# Nanobody design against potato ribosomal protein S27a

Target, ribosomal protein S27a, possibly a single domain: MTSLYKTFFETEPLDRPVPRPRLGGDPLHLWCKTTTGKTISLKVGLLYTVDNVKSVLQDKEGIPHDQQRLIYAGKQMEDGRTLSSYKVPNNATIHLALRLAGC

Starting nanobody, numbered sequentially like the target: EVQLVESGGGLVQPGGSLRLSCVGSGRIDSRHSMGWYRQAPGQEPEFLARISSDGRITYADSVKGRFTISRDLAKSTVYLQMDYLKPEDTAVYYCNAMKSYGYPLAWGQGTQVTVSS

Predicted complex (target, then binder):
């Protein structure tokens, strides 16, 4: 286990019959780039869902959750999927496009 | 300090149903996002369902239509109703609480669900 894991998560139990998942998943730092060129720093985890990331952006930047389209590696990310399902590496850049009403 | 306790796991036959409960204590309330994950041996944790603090519900595609998340705010409890269970649903099920801006607060200890004939 890396020192980064120890910073965010509990120690891994050796004697326990049931493994405990790491809180929030493996730590992940993202750069979210908007269409206006602004870059937003996000500290999240691989077990975060895309919906969860949109909520973080809403709270941090005031951008309504329902107006957000998050794009990684040319793929629009779906709310019900975790960042790990998209294999997002640490320090990755994701793109935020704003959804127009009715689109 | 935030504490979560899962219950309701057990052995069930294929096609059966179980209802899991997750009771929160400490500073957990309706302003927290509550969700369920599961982990089978040797696998990464899999997201199942979440109720966000604003009431938005999100399901993973793998369980949509079979699992239903709900909560009882008066009891600080979130539920996972699991229907049409299959052997591949066998795992330890964990509940999770997070603040609306994404910082993790707590995981429960897990409850074992085994689907076997």
């Amino acid at each position: 286990m890396t020192s980064l894991y120890k910073t965010f998560f509990e120690t891994e139990p050796l004697d326990r019959p049931v493994p405990r998942p790491r809180l929030g998943g493996d730590p992940l730092h993202l750069w979210c780039k908007t269409t206006t060129g602004k870059t937003i720093s996000l500290k999240v985890g691989l077990l975060y869902t895309v919906d969860n990331v949109k909520s973080v952006l809403q709270d941090k930047e005031g951008i309504p959750h329902d107006q957000q389209r998050l794009i990684y590696a040319g793929k629009q990310m779906e709310d019900g999927r975790t960042l790990s399902s998209y294999k997002v590496p640490n320090n990755a850049t994701i793109h935020l496009a704003l959804r127009l009403a009715g689109c | 300090e935030v504490q979560l306790v899962e219950s309701g796991g057990g052995l069930v036959q294929p096609g059966g149903s179980l209802r899991l409960s997750c009771v929160g204590s400490g500073r957990i309330d309706s302003r927290h996002s509550m969700g369920w994950y599961r982990q089978a041996p040797g696998q990464e944790p899999e997201f199942l369902a979440r109720i966000s603090s604003d009431g938005r519900i999100t399901y993973a595609d793998s369980v949509k239509g079979r699992f239903t998340i709900s909560r009882d705010l008066a009891k600080s409890t979130v539920y996972l109703q699991m229907d049409y269970l299959k052997p591949e649903d066998t795992a330890v099920y964990y509940c999770n609480a997070m603040k609306s801006y994404g910082y993790p607060l707590a995981w429960g200890q897990g409850t074992q669900v085994t689907v076997s004939s």

All structures and binding changes here were predicted by computation, and none was observed experimentally.

## Ser100 to Gly, Gly102 to Asn

Consider Ser100 to Gly with Gly102 to Asn, which left predicted binding about level with the starting design, the first baseline. These CDR3 positions lost hydrogen bonds to target Asp59 and Tyr48. New packing by binder Tyr103 and Leu105 against Tyr48 may have compensated. The baseline stayed.

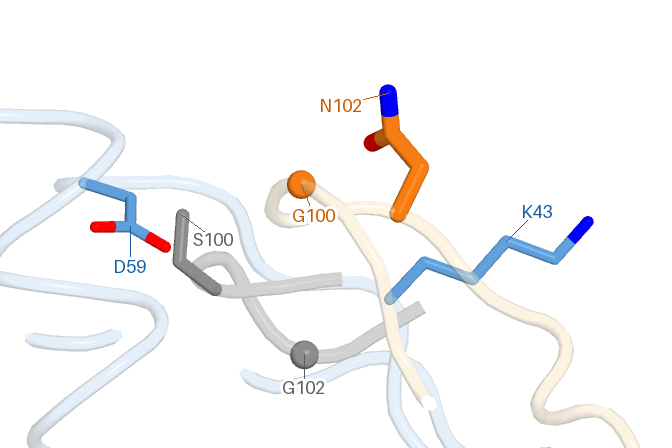
Ser100 to Gly and Gly102 to Asn near target Lys43 and Asp59, with old side chains gray, new ones orange and target residues blue. Dashes in these pictures mark polar contacts in a single prediction; only those that persist from model to model count as bonds in the text.

## Arg56 to Tyr

Against the baseline, Arg56 to Tyr likely lost heavily on binding. The CDR2 arginine had formed a salt bridge with target Asp51 and packed against His65. Tyrosine cannot supply that charge, and the variant had no reliable docked structure.

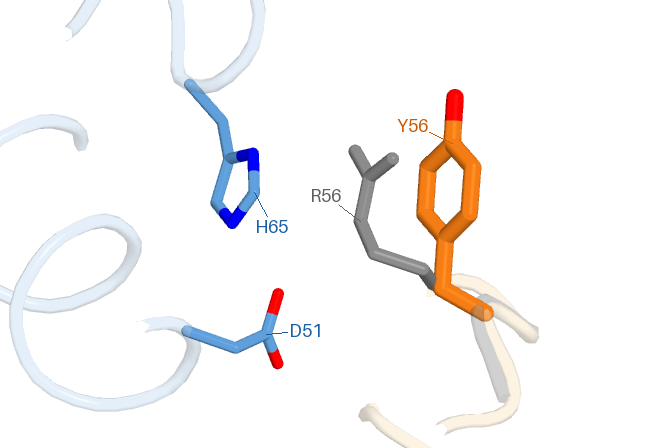
Arg56 to Tyr, overlaid on the earlier pose, with target Asp51 and His65.

## Ser52 to Asn, Tyr59 to Ser, Ser100 to Ile

Ser52 to Asn, Tyr59 to Ser and Ser100 to Ile brought little predicted change in binding and were not kept. Asn52 preserved the hydrogen bond to target Asp51, while binder position 59 still only grazed target Gly80. Ile100 lost the bond to target Asp59, again suggesting it was dispensable.

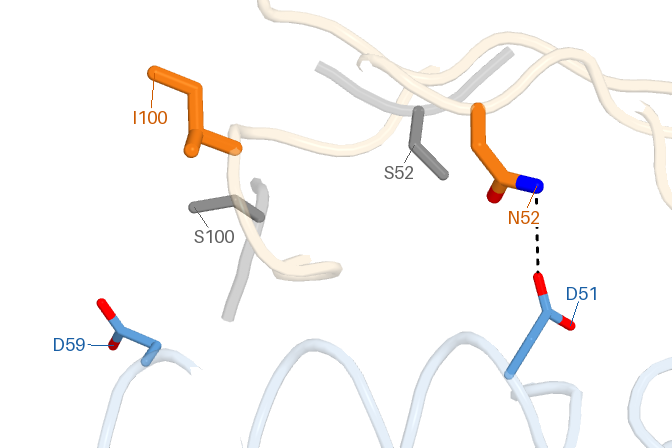
Ser100 to Ile and Ser52 to Asn with target Asp51 and Asp59.

## Thr58 to Lys, Met98 to Leu, Ser100 to Lys

The variant with Thr58 to Lys, Met98 to Leu and Ser100 to Lys was predicted to bind far worse. Thr58 had brushed target Asp51, Asp79 and Gly80, Met98 had packed on Tyr48, and Ser100 had bonded to Asp59. Despite adding positive charge near these aspartates, the variant could not be placed confidently, and no substitution could be singled out.

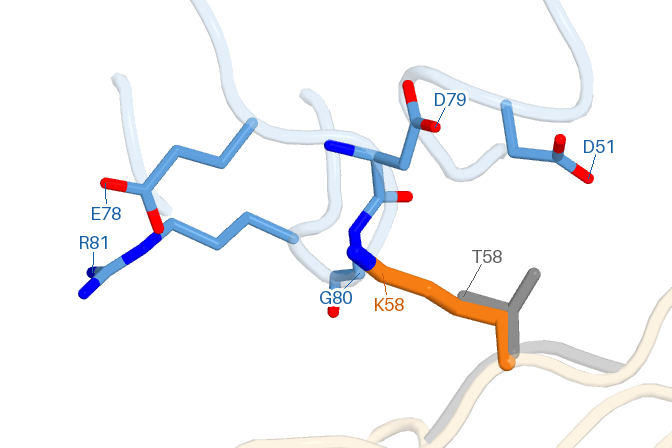
Thr58 to Lys, overlaid on the earlier pose, with target Asp51, Asp79 and Gly80.

## Arg50 to His

Arg50 to His, in CDR2, seemed to hurt computed binding. Arginine had hydrogen-bonded to target Thr49, formed a salt bridge with Asp51 and packed on Asn52. Histidine engaged only Asn52 and the binder shifted, probably because this shorter, mostly neutral side chain could not serve all three.

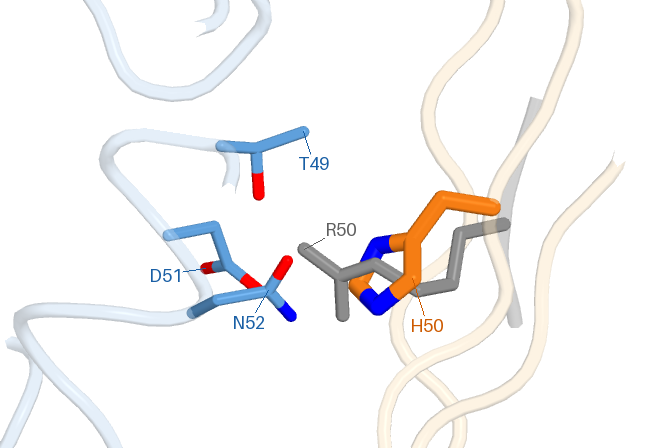
Arg50 to His with target Thr49, Asp51 and Asn52.

## Arg50 to Asn, Ser52 to Ala, Arg56 to Ile

Predicted binding for Arg50 to Asn, Ser52 to Ala and Arg56 to Ile fell far below the baseline. Together they removed both salt bridges and a hydrogen bond to target Asp51, which plausibly explains why no dependable complex emerged.

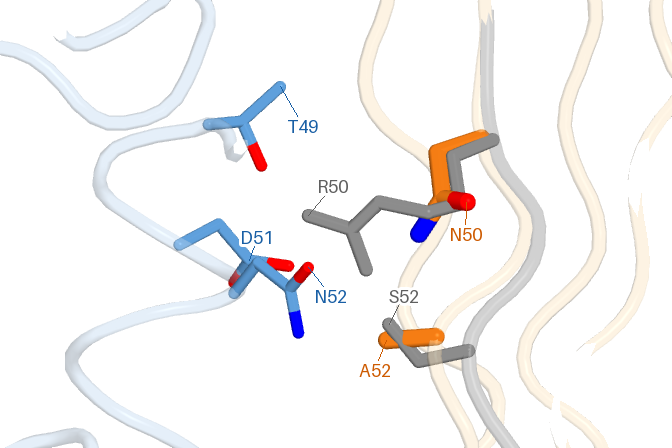
Arg50 to Asn and Ser52 to Ala, overlaid on the earlier pose, with target Thr49, Asp51 and Asn52.

## Thr58 to His, Ser100 to His, Gly102 to Val

Consider Thr58 to His, Ser100 to His and Gly102 to Val, which worsened predicted binding. His58 packed on target Asp79 and Gly80, and His100 bonded to Asp59, but Val102 lost the backbone hydrogen bond to Tyr48 and the binder moved. Branched valine may have restricted a loop that glycine left flexible.

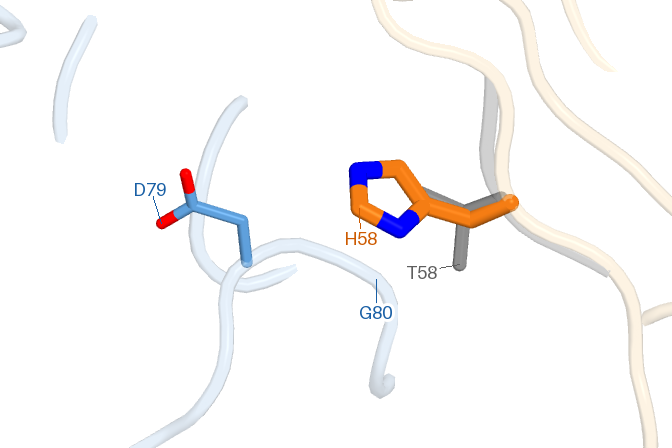
Thr58 to His with target Asp79 and Gly80.

## Ser52 to His, Ser100 to His

Against the baseline, Ser52 to His with Ser100 to His likely won on binding, and became the new baseline. His52 kept the hydrogen bond to target Asp51 and added packing, while binder Arg50 gained a bond to target Asn52. His100 made no stable contact, hinting, without proof, that His52 mattered more.

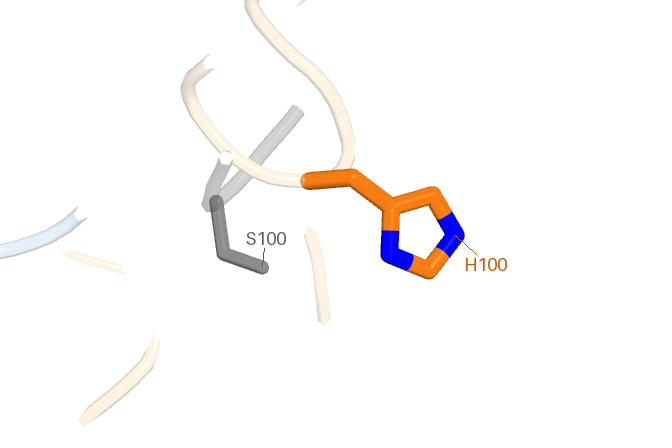
Ser100 to His, with no target residue close enough to draw.

## Tyr101 to Trp, Ala106 to Gly

Tyr101 to Trp with Ala106 to Gly gave a weaker predicted binder. Tyr101 had only grazed target Val56, whereas Trp101 packed on Asp59 and made a backbone hydrogen bond to it. Position 106 stayed marginal. Binder Arg50 lost its salt bridge to target Asp51, though that alone need not explain the decline.

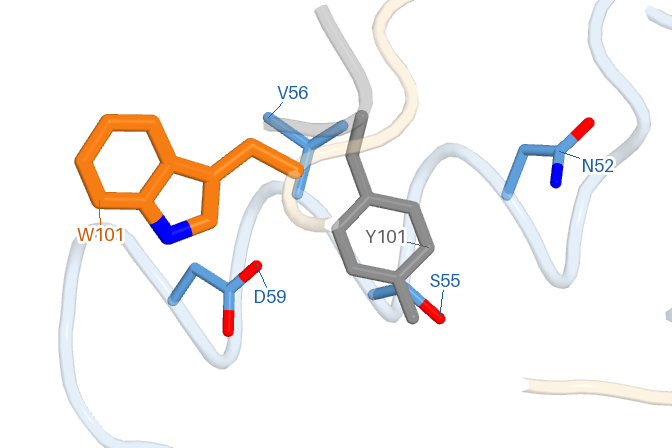
Tyr101 to Trp with target Val56 and Asp59.

## Arg56 to Asn, Gly102 to Gln, Tyr103 to Phe

The variant with Arg56 to Asn, Gly102 to Gln and Tyr103 to Phe was expected to bind far worse, and had no trustworthy placement. Arg56 had been hydrogen-bonding to target His65, and both CDR3 residues had made backbone bonds to Tyr48. Losing Arg56 was a suspect, given the earlier tyrosine result.

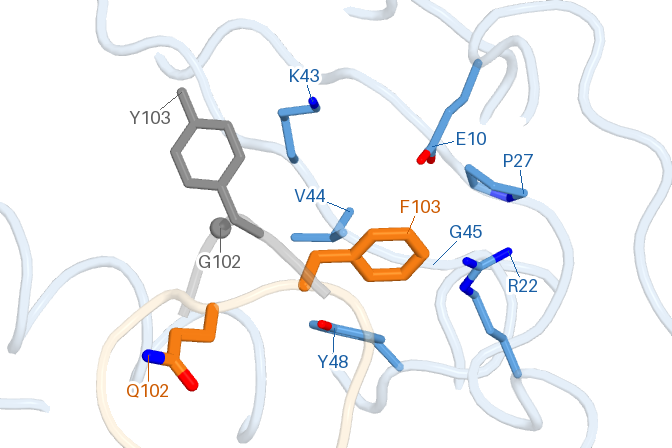
Tyr103 to Phe and Gly102 to Gln with target Pro27, Lys43, Val44 and Tyr48.

## His32 to Tyr, Lys99 to Arg, Leu105 to Glu

His32 to Tyr, Lys99 to Arg and Leu105 to Glu seemed to help computed binding greatly, and all entered the baseline. Tyr32, in CDR1, and Arg99 made no lasting contact. Leu105 had skimmed target Leu23, whereas Glu105 packed on Tyr48. Binder Met98 also gained packing on target Asn52, and Tyr103 on Pro27 and Lys43. A better-seated CDR3 may have outweighed the accompanying loss of Arg50's salt bridge.

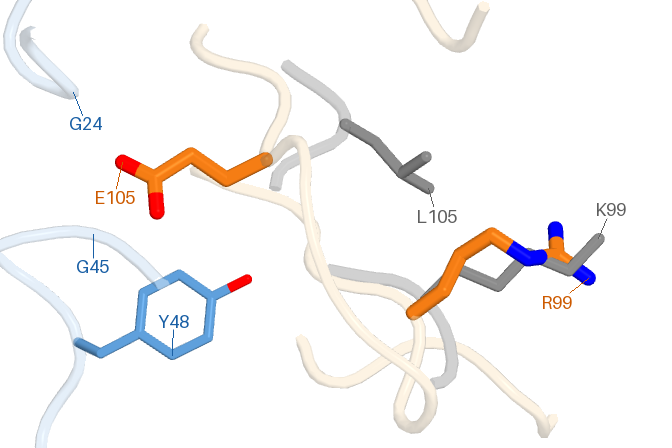
Leu105 to Glu and Lys99 to Arg with target Gly24, Gly45 and Tyr48.

## His52 to Met

Predicted binding for His52 to Met fell below the baseline. Methionine packed on target Asp51 and Asn52 but lost the hydrogen bond that serine, asparagine and histidine had all made to Asp51. The carboxylate apparently favored a donor here.

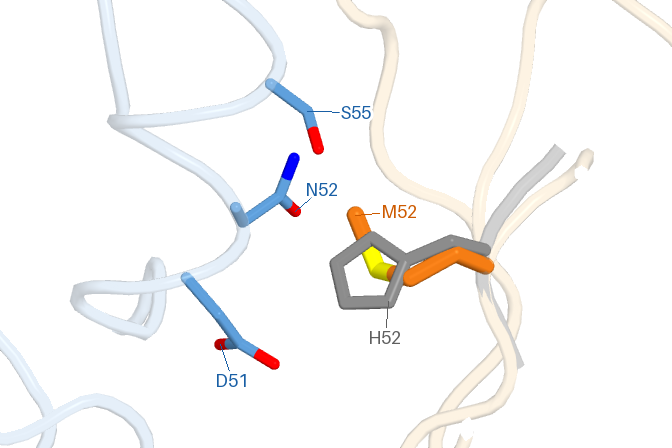
His52 to Met with target Asp51, Asn52 and Ser55.

## Thr58 to Val, Pro104 to Arg, Glu105 to Ala

Consider Thr58 to Val, Pro104 to Arg and Glu105 to Ala, which left predicted binding about the same and were not kept. Val58 retained packing but, lacking a hydroxyl, lost threonine's bond to target Asp51, while binder Arg50 regained its salt bridge. Arg104 only brushed target Tyr48, which lost Glu105's packing and the backbone bonds from binder Gly102 and Tyr103. Opposing effects may have cancelled.

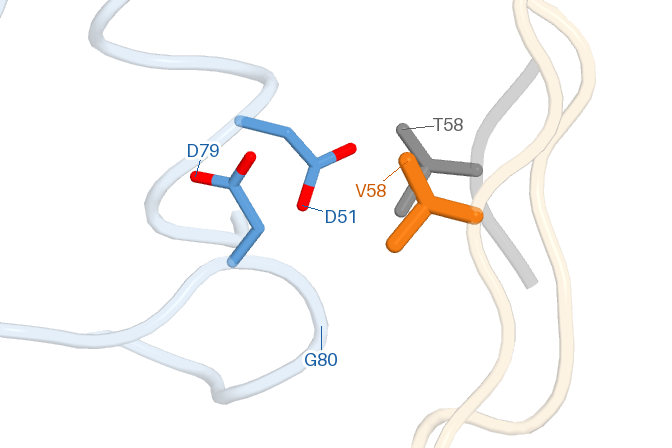
Thr58 to Val with target Asp51, Asp79 and Gly80.

## Glu105 to Phe

Against the baseline, Glu105 to Phe likely lost on binding, although Arg50's salt bridge returned. Phenylalanine still packed on target Tyr48, but binder Tyr103 lost its packing on Pro27, Lys43 and Val44. The bulky ring may have disturbed the loop.

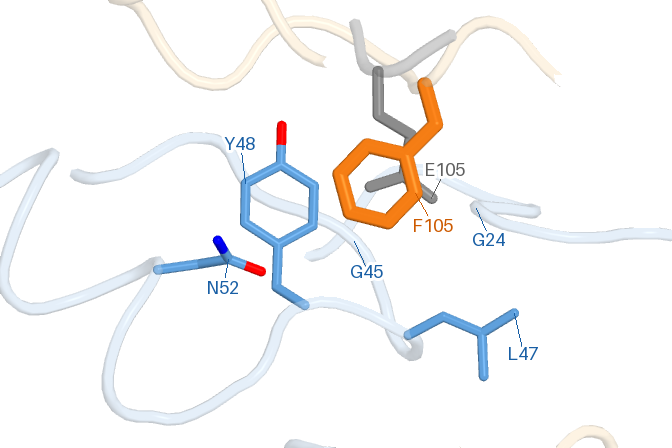
Glu105 to Phe with target Leu47 and Tyr48.

## Arg50 to Leu, Asp54 to Tyr, His100 to Ile

Arg50 to Leu, Asp54 to Tyr and His100 to Ile gave a much weaker predicted binder, with no credible docking. Arg50 had packed on target Asn52, His100 had packed on Asp59, and Asp54 had grazed His65. Leucine probably suited the polar patch poorly, though its effect was not isolated.

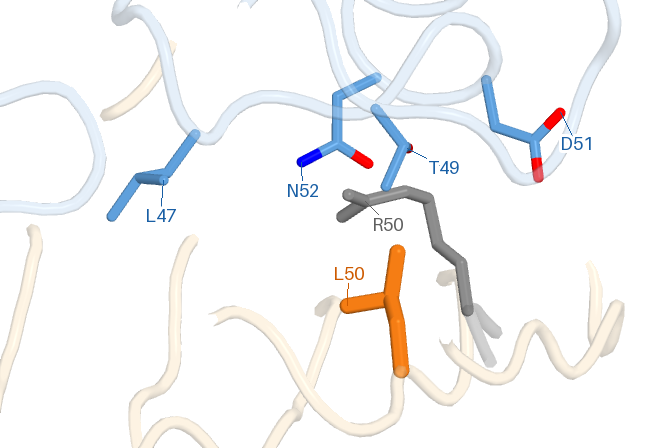
Arg50 to Leu with target Thr49, Asp51 and Asn52.

## Pro104 to Arg

The variant with Pro104 to Arg alone was predicted to bind better and became the baseline. Proline had made no steady contact. Backbone hydrogen bonds to target Tyr48 now came from binder Arg104 and Arg99 instead of Gly102 and Tyr103, while Met98 gained packing on target Leu47 and His100 on Ser55. Removing proline's ring frees a backbone NH and may have let CDR3 resettle.

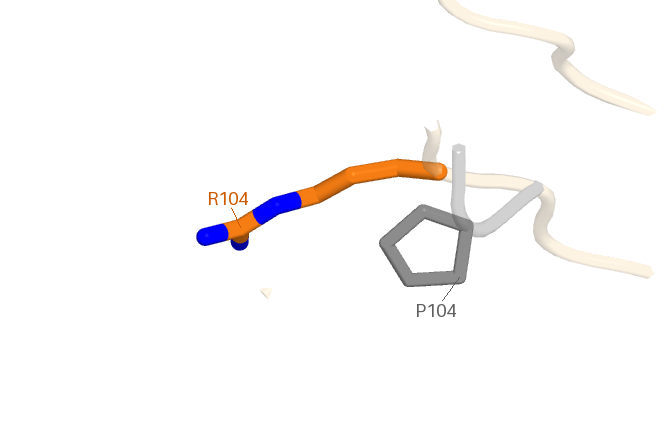
Pro104 to Arg, with no target residue close enough to draw.

## Ile57 to Leu

Ile57 to Leu seemed not to matter for computed binding and was not kept. Neither CDR2 side chain steadily touched the target, and Arg50's salt bridge reappeared without evident benefit.

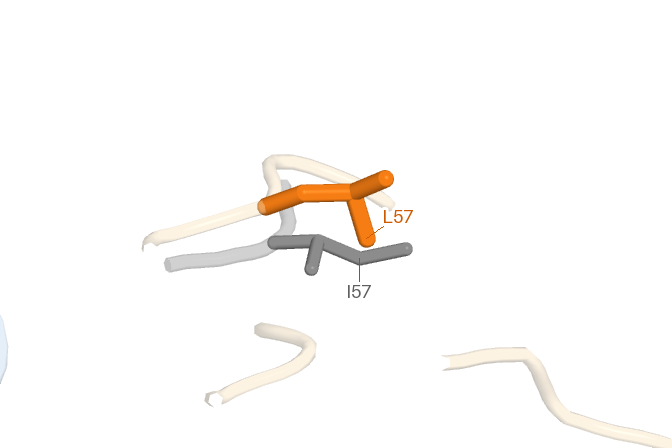
Ile57 to Leu, with no target residue close enough to draw.

## Arg56 to Gln

Predicted binding for Arg56 to Gln fell far below the baseline, and no reliable complex resulted. Arginine had hydrogen-bonded to target Ser55 and His65 and packed on the latter. Glutamine also donates hydrogen bonds, so arginine's reach or charge probably mattered.

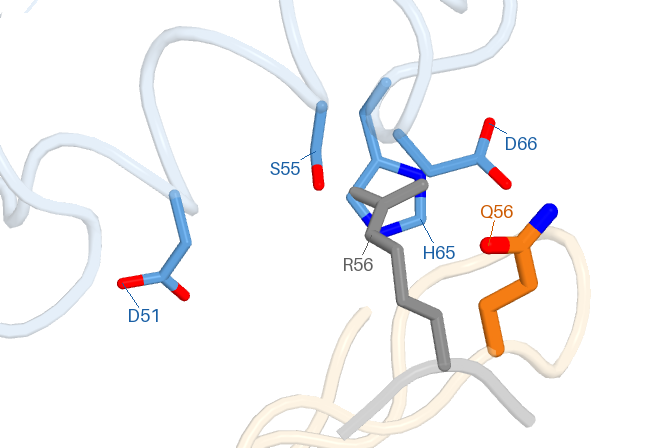
Arg56 to Gln with target Asp51, Ser55 and His65.

## The final design and the target's preferences

The best design carried His32 to Tyr, Ser52 to His, Lys99 to Arg, Ser100 to His, Pro104 to Arg and Leu105 to Glu, and was predicted to bind far better than the start.

Final sequence: EVQLVESGGGLVQPGGSLRLSCVGSGRIDSRYSMGWYRQAPGQEPEFLARIHSDGRITYADSVKGRFTISRDLAKSTVYLQMDYLKPEDTAVYYCNAMRHYGYREAWGQGTQVTVSS

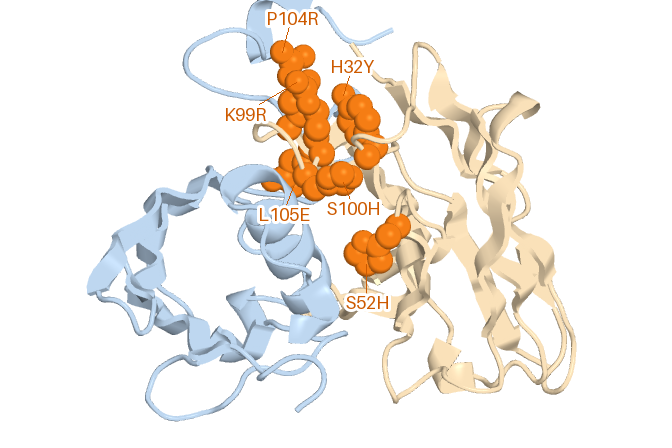
The final complex, with the target pale blue, the binder pale orange and substituted side chains as orange spheres.

The predictions favored polar CDR2 side chains facing target Thr49, Asp51, Asn52, Ser55 and His65: arginine at binder positions 50 and 56, and a hydrogen-bond donor such as histidine at 52. Every variant replacing either arginine fared worse, although Arg50's salt bridge itself did not track the outcomes.

Around target Tyr48, they favored a CDR3 offering backbone hydrogen bonds, with arginine rather than proline at 104, packing from Met98 and Glu105, and Tyr103 reaching target Pro27, Lys43 and Val44. Framework Tyr37, Pro45 and Trp107 covered target Leu47, and Phe47 packed on target Thr49 and Gly80, but none was varied.

The predictions argued against replacing the CDR2 arginines, putting nonpolar methionine at 52, or placing bulky phenylalanine at 105.